A binder for this site on the PRC-barrel domain-containing protein from Bacillaceae faced a mixed chemical problem. Acidic side chains, which are costly to withdraw from water, lay close to aromatic and aliphatic ones, which favor burial, and a single small surface had to accommodate both. The starting point was a 71-residue minibinder. All structures and effects on binding described here came from computational prediction, and none was measured.

The target sequence was: MGDYIVNQAGAKIYRDINKHQLLNIPVLQSDEEVGVVYEVLSVGSLGLNRDHIITVKKQDQVVAYRLPNDLSGWAEHVQLFSYQGKKVFPSKVEFGNLNNENYAHIY

The starting binder sequence was: SIFRHMSKEEKLELLQYLRQRFRGSLYYWETISYYKKVVRGEATAEEMEEINRFVDEILEIDEERQREEQQ

The two are predicted to dock like this:
Amino acid sequence: MGDYIVNQAGAKIYRDINKHQLLNIPVLQSDEEVGVVYEVLSVGSLGLNRDHIITVKKQDQVVAYRLPNDLSGWAEHVQLFSYQGKKVFPSKVEFGNLNNENYAHIY
Amino acid sequence: SIFRHMSKEEKLELLQYLRQRFRGSLYYWETISYYKKVVRGEATAEEMEEINRFVDEILEIDEERQREEQQ
Repeated sequence: MGDYIVNQAGAKIYRDINKHQLLNIPVLQSDEEVGVVYEVLSVGSLGLNRDHIITVKKQDQVVAYRLPNDLSGWAEHVQLFSYQGKKVFPSKVEFGNLNNENYAHIY
Repeated sequence: SIFRHMSKEEKLELLQYLRQRFRGSLYYWETISYYKKVVRGEATAEEMEEINRFVDEILEIDEERQREEQQ
């Protein structure tokens, strides 16, 4: 049963990672430019291939996005804090691309 | 603690250096976030003290690496 489950934050999570939209991350020219900022409710893993999903709040909806693979290290980093009992989310998180590298910055 | 007394430009240069030295470790992501706070002038006094402690910690790690590389 079930093409998807609903996670604790209320987003639909599909077994097929490719059914999630890839997070759209803007290309920036300098560290002083602000990328896109989301209210992130959670970061989770899907499967064994270092695939990660963020759950964000958008107005009246909760949406899951697939993270680009070069942010897997960041996702694992913040999940480690959660495993250690640190409350990381909900938080505002900025995403951007500088010099062909994605970054994430928690406010 | 040398970081506290650096100019903004010197602080940013040091954080950029540490980012490259710690690429692939958990410290890498903190250097990115702290760089953003410093370059934008958004760090509170408490946050600046947090950054100072962080930099002191990883500078000590980096200096030990450099000594081992010279031996």

The binder met the target mainly through its second helix, with W29 resting against target L71, G73, W74 and H77. Each design was made from, and compared with, the best sequence up to that point, termed the template. Substitutions always refer to the binder.

The first design combined R23Y and L26I and was comparable to the template by the score. Binder R23, in a loop, had formed a salt bridge with target E101, while L26, in the second helix, had rested against target H77. Both replacements only grazed these partners. The weaker contacts did not explain the unchanged result, but showed that the salt bridge was dispensable in this combination. Neither substitution was kept.

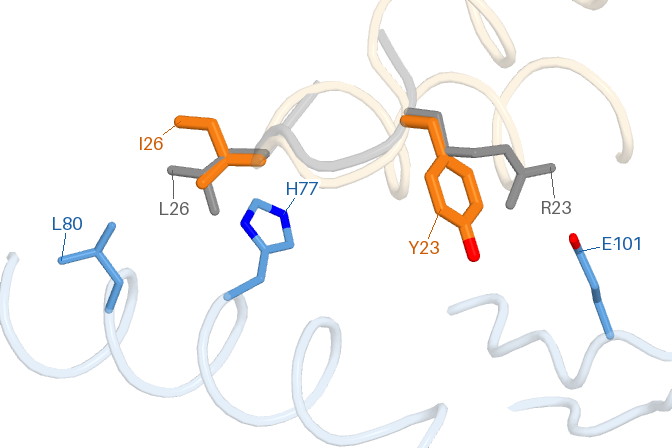
R23Y and L26I near target H77, L80 and E101, with old side chains in gray, new ones in orange and target residues in blue. The close-ups each come from a single predicted structure, whose polar contacts are dashed; the text goes by what most predictions agree on, which may be fewer bonds.

Pairing L26F with S33R gave a far inferior score. The binder could no longer be placed with confidence, so the new contacts were unknown. In the template, the small S33 on the second helix lay against target H105 and hydrogen-bonded to it. Arginine may have been too large there, although the phenylalanine introduced beside target H77 could also have contributed.

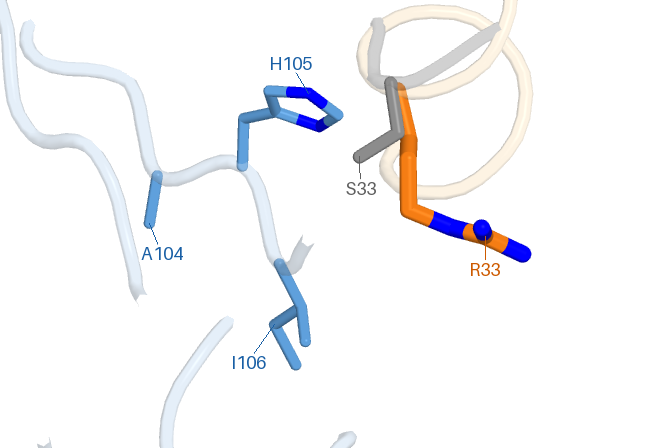
S33R overlaid on the template's pose, beside target A104, H105 and I106.

The design bearing Y28N and V39I was also markedly inferior. Binder position 28 hardly reached target E101 with either side chain. Further along the helix, V39 had touched target D31 and E32, whereas isoleucine retained only E32. Binder S33 also lost its packing on target H105, and R40 lost its packing on V34 and its hydrogen bond to the D31 backbone. This suggested a shifted helix, for which neither substitution could be singled out.

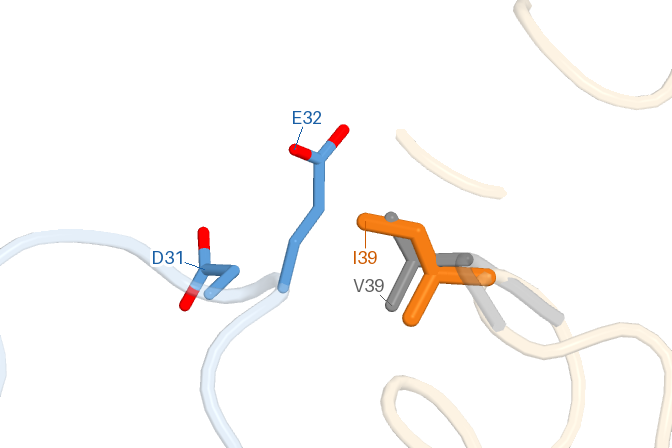
V39I beside target D31 and E32.

R23K with L26V scored far below the template. No reliable pose remained in which to look for the former contacts with target E101 and H77. Lysine preserved the charge but lacked arginine's broad guanidinium group, and valine shortened the nonpolar reach of position 26. Either change could have mattered.

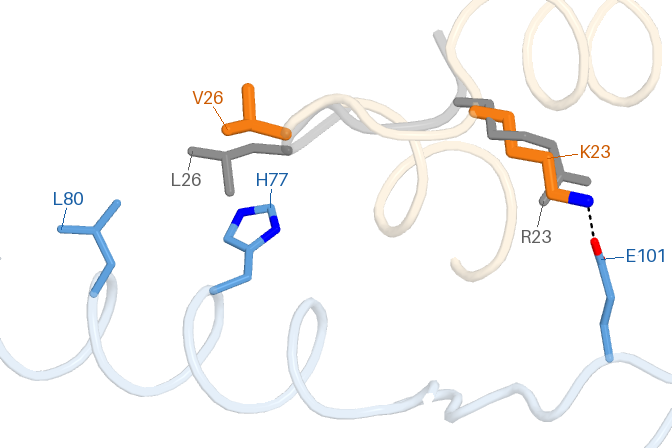
R23K and L26V with target H77, L80 and E101.

The single substitution R40E was greatly inferior by the score. Binder R40, on the second helix, had formed a salt bridge with target E94, hydrogen-bonded to Y107 and the backbone of D31 and E33, and lain against V34. Glutamate removed the hydrogen-bond donors and brought negative charge into an acidic region, a likely reason why no confident pose was found.

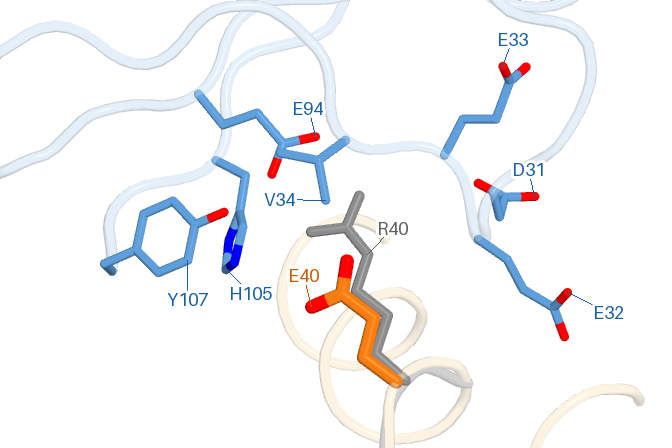
R40E overlaid on the template's pose, among target D31, E32, E33, V34, E94 and Y107.

With R23V alone, the score was again far inferior. The binder's placement became uncertain, and valine could not have reproduced the salt bridge to target E101. Charge was an incomplete explanation, since tyrosine had been tolerated alongside L26I. A short, β-branched residue may have suited this loop less well than a longer one.

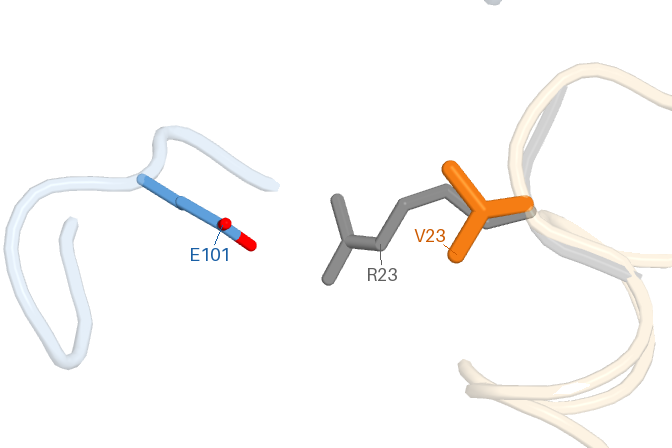
R23V overlaid on the template's pose, near target E101.

Combining R23Y with I32V produced a much inferior design. Binder I32, in the second helix, had packed against the ring of target Y103, and valine offered one carbon fewer for that contact. The earlier tolerance of R23Y cast suspicion on I32V, but that design had also carried L26I, and the present one gave no dependable structure to settle the matter.

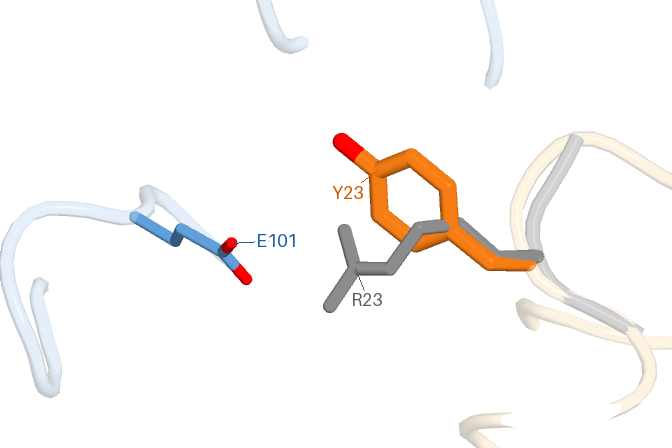
R23Y overlaid on the template's pose, near target E101.

Y28N together with R40Y was far inferior to the template. Its binding mode was unresolved. Binder Y28 had made only marginal contact with target E101, so the more probable cause lay at position 40, where a neutral ring could replace neither the salt bridge to target E94 nor arginine's multiple hydrogen bonds. The pairing left this unproven.

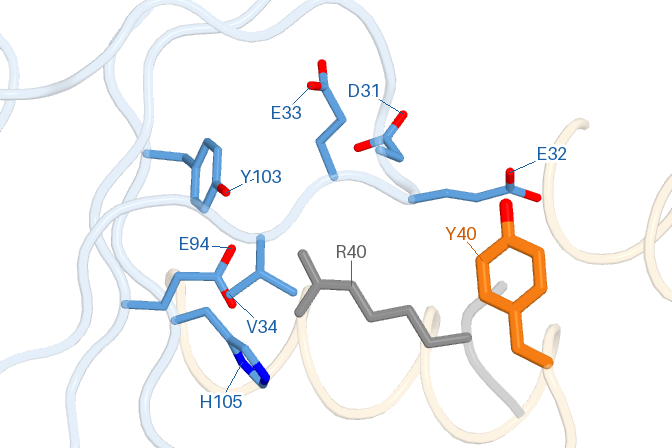
R40Y overlaid on the template's pose, among target D31, E32, E33, V34, E94 and Y103.

For E30K with R40E, the score showed a large decline. Binder E30, in the second helix, had only brushed target H77 and F81, and the variant could not be positioned reliably. Because R40E had been so damaging alone, little could be learned about lysine at position 30, except that it did not compensate.

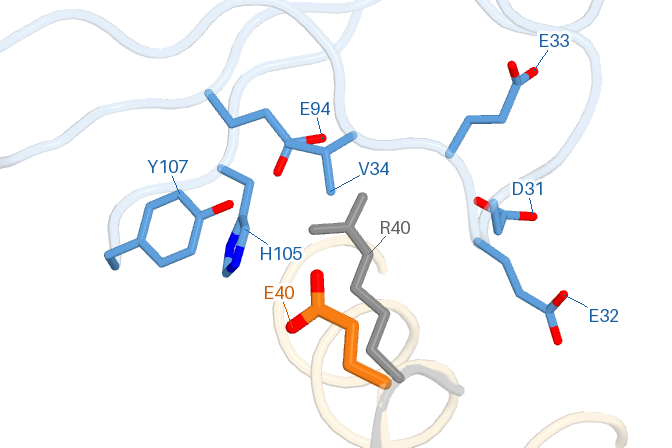
R40E overlaid on the template's pose, facing target D31, E32, E33, E94 and Y107.

I32T was considerably inferior by the score. The prediction no longer settled on a pose. Threonine kept the β-branch of isoleucine but was smaller and carried a hydroxyl, which suggested that the ring of target Y103 needed a larger nonpolar partner. That reading also fitted the earlier design containing I32V.

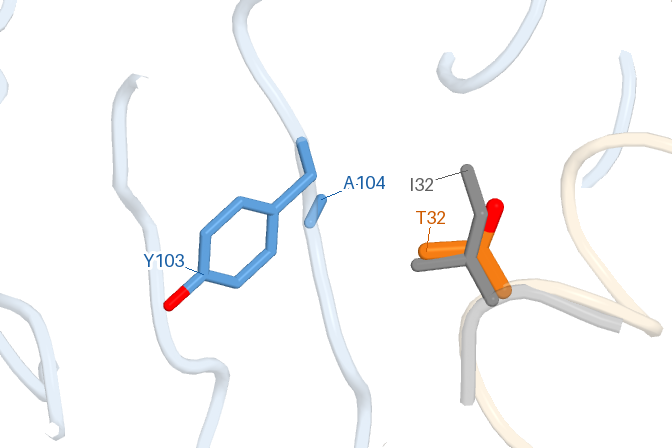
I32T beside target Y103 and A104.

L26T likewise fell far below the template. Leucine had supplied a hydrocarbon surface against target H77, and with threonine the complex became uncertain. Taken with the designs containing isoleucine and valine, this suggested that position 26 needed a nonpolar side chain of at least leucine's size.

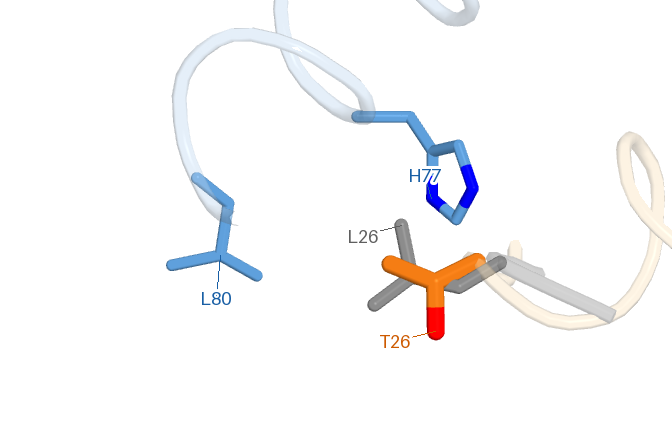
L26T near target H77 and L80.

The K36E design had a much inferior score. Binder K36, on the second helix, had served two functions: it lay against target Y103 and H105, and its amine formed a salt bridge with D31. Glutamate would have offered the rings less hydrocarbon while placing like charges together. Without a trustworthy pose, these effects could not be separated.

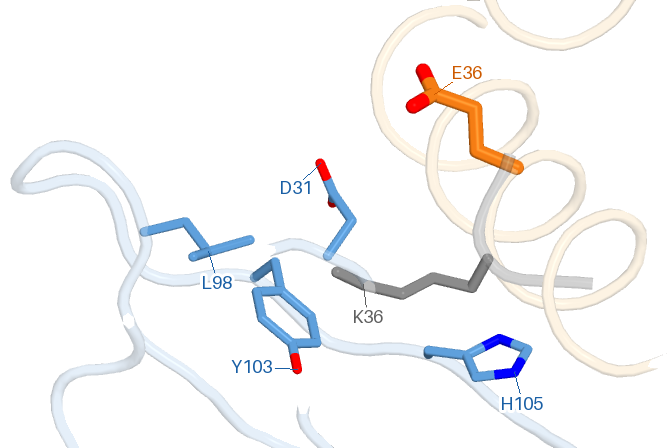
K36E overlaid on the template's pose, with target D31, L98, Y103 and H105.

S33L was inferior by a wide margin. Leucine could not make serine's hydrogen bond to target H105 and demanded more room, and no convincing arrangement of the chains emerged. As arginine here had also accompanied a large decline, the position probably required a small side chain.

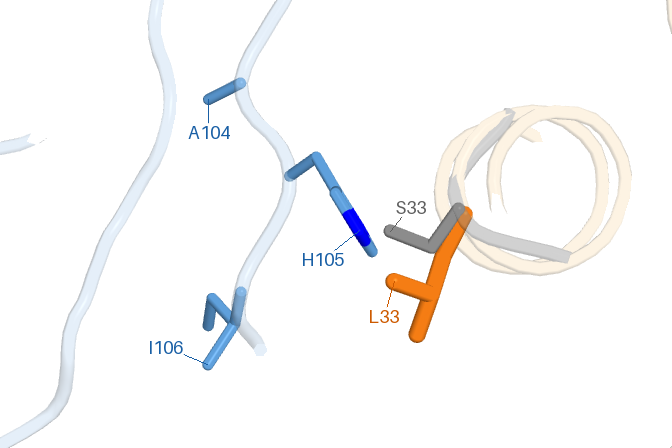
S33L overlaid on the template's pose, against target A104, H105 and I106.

Introducing R40H left the design far inferior by the score. Its placement on the target was unreliable. Histidine can donate hydrogen bonds, but it is short and mostly neutral, and presumably could not span target E94, Y107 and the backbone around D31. None of the three replacements tried had stood in for arginine.

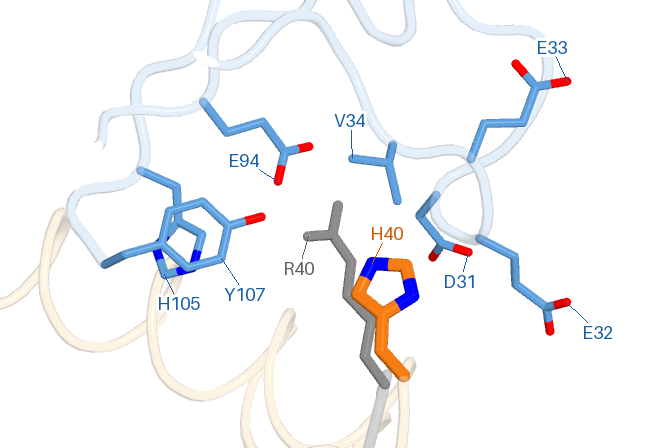
R40H among target D31, E32, E33, V34, E94 and Y107.

Y27E was superior by the score. Neither tyrosine nor glutamate at this position in the second helix made a steady contact with the target. Nearby, however, binder Y28 gained a hydrogen bond to target E101, and E30 came to rest against H77. The benefit therefore appeared indirect, perhaps through a small adjustment in how the helix sat. The Y27E design became the template.

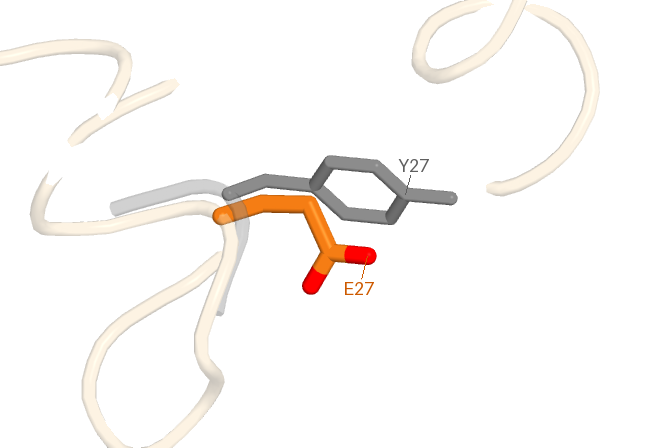
Y27E, with no target residue close enough to be drawn.

On this template, K36Q was far inferior. Glutamine would have removed the salt bridge to target D31 and set a polar amide beside Y103 and H105, and the pose was poorly defined. Since a neutral replacement had now also scored poorly, repulsion was unlikely to be the whole explanation for K36E.

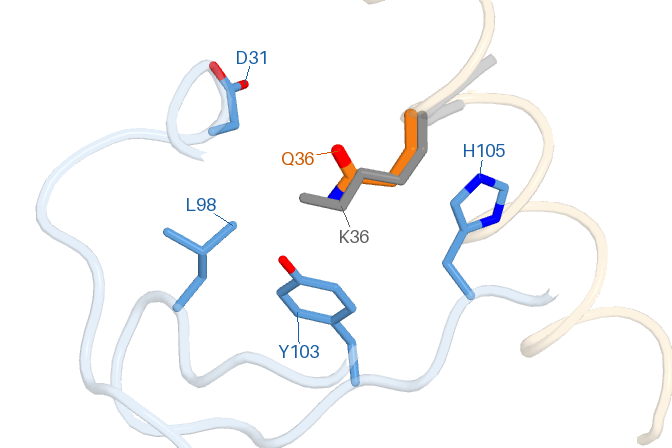
K36Q with target D31, L98, Y103 and H105.

The pair Q20E and K36L gave a superior score. Position 20, in the binder's first helix, had no lasting target contact before or after. L36 gave up the salt bridge to target D31 but kept the packing on Y103 and H105. Target D31 gained a hydrogen bond from binder Y35 and contact with V39, while binder R40 lost its hydrogen bond to Y107. Beside the glutamate and glutamine results, this implied that lysine's hydrocarbon chain had mattered more than its charge. The gain could not be assigned to K36L alone, and both substitutions joined Y27E in the template.

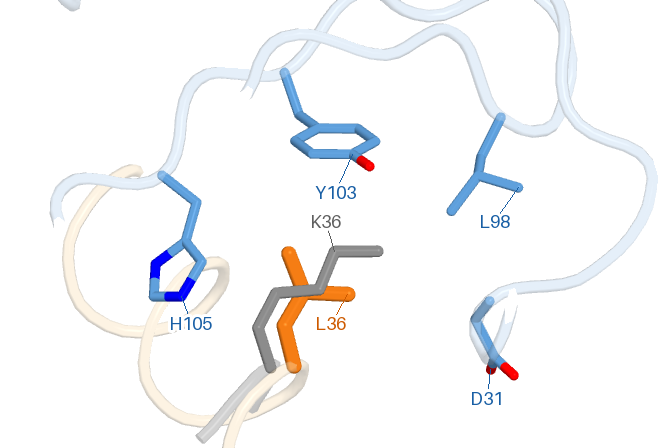
K36L with target D31, L98, Y103 and H105.

L26F, now tested alone, was essentially equivalent to the template by the score. Phenylalanine maintained the contact with target H77 and extended to L80, so there was room for a larger nonpolar group, though without a predicted benefit. This pointed to S33R as the likelier liability in the earlier pair, with the caveat that the template had since changed. Leucine was retained.

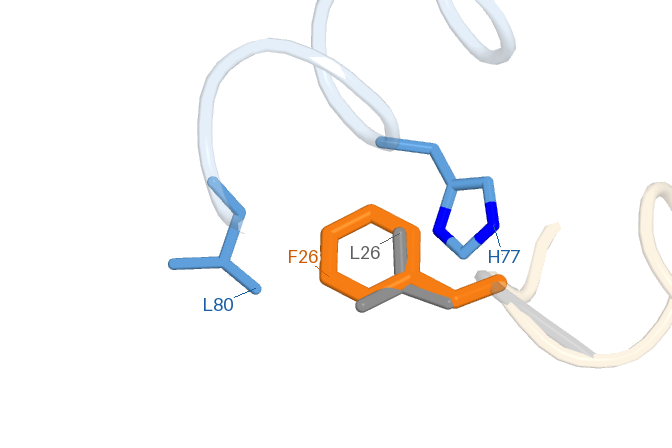
L26F beside target H77 and L80.

E30D with V39K was superior to the template. Where binder E30 had simply lain against target H77, the shorter aspartate hydrogen-bonded to it. K39 preserved valine's contact with target D31 and added salt bridges to D31 and E32, a plausible match for this acidic loop. Binder R40 recovered its hydrogen bond to target Y107 but lost those to the D31 and E33 backbone, and Y28 lost its bond to E101. Either substitution could have supplied the net gain, and both were carried forward.

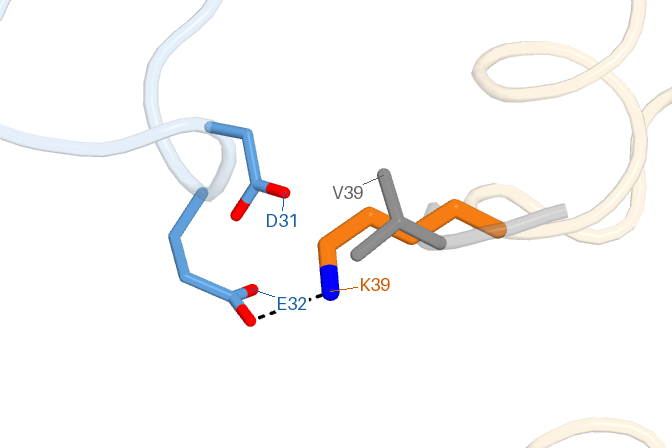
V39K beside target D31 and E32.

This design, carrying Q20E, Y27E, E30D, K36L and V39K, was the best overall. It was far superior to the starting binder by the score, and its interface was predicted with confidence.

Its sequence was: SIFRHMSKEEKLELLQYLRERFRGSLEYWDTISYYLKVKRGEATAEEMEEINRFVDEILEIDEERQREEQQ

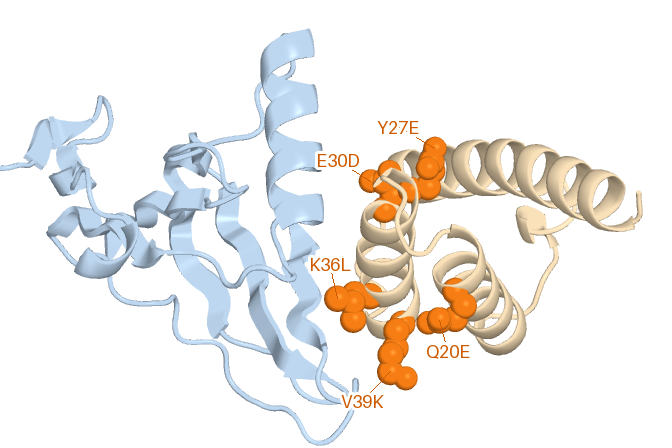
The final complex, with the target in pale blue, the binder in pale orange and side chains differing from the start as orange spheres.

Overall, the predictions favored a helix presenting nonpolar side chains to the target's rings: leucine or phenylalanine at binder position 26 against H77, and isoleucine at 32 and leucine at 36 against Y103, the latter also covering H105. W29 remained against target L71, G73, W74 and H77, and K37 against H105, although neither was varied. The favored polar contacts came from a small serine at 33 to target H105, aspartate at 30 to H77 and tyrosine at 35 to D31.

Positive charge was favored opposite the acidic groups, above all R40 at target E94, along with K39 at D31 and E32 and, less strictly, R23 at E101. Away from the interface, glutamate was favored at 27 and accepted at 20. The predictions argued against replacing R40, enlarging position 33, shortening 26 or 32, placing valine at 23, or putting glutamate or glutamine at 36.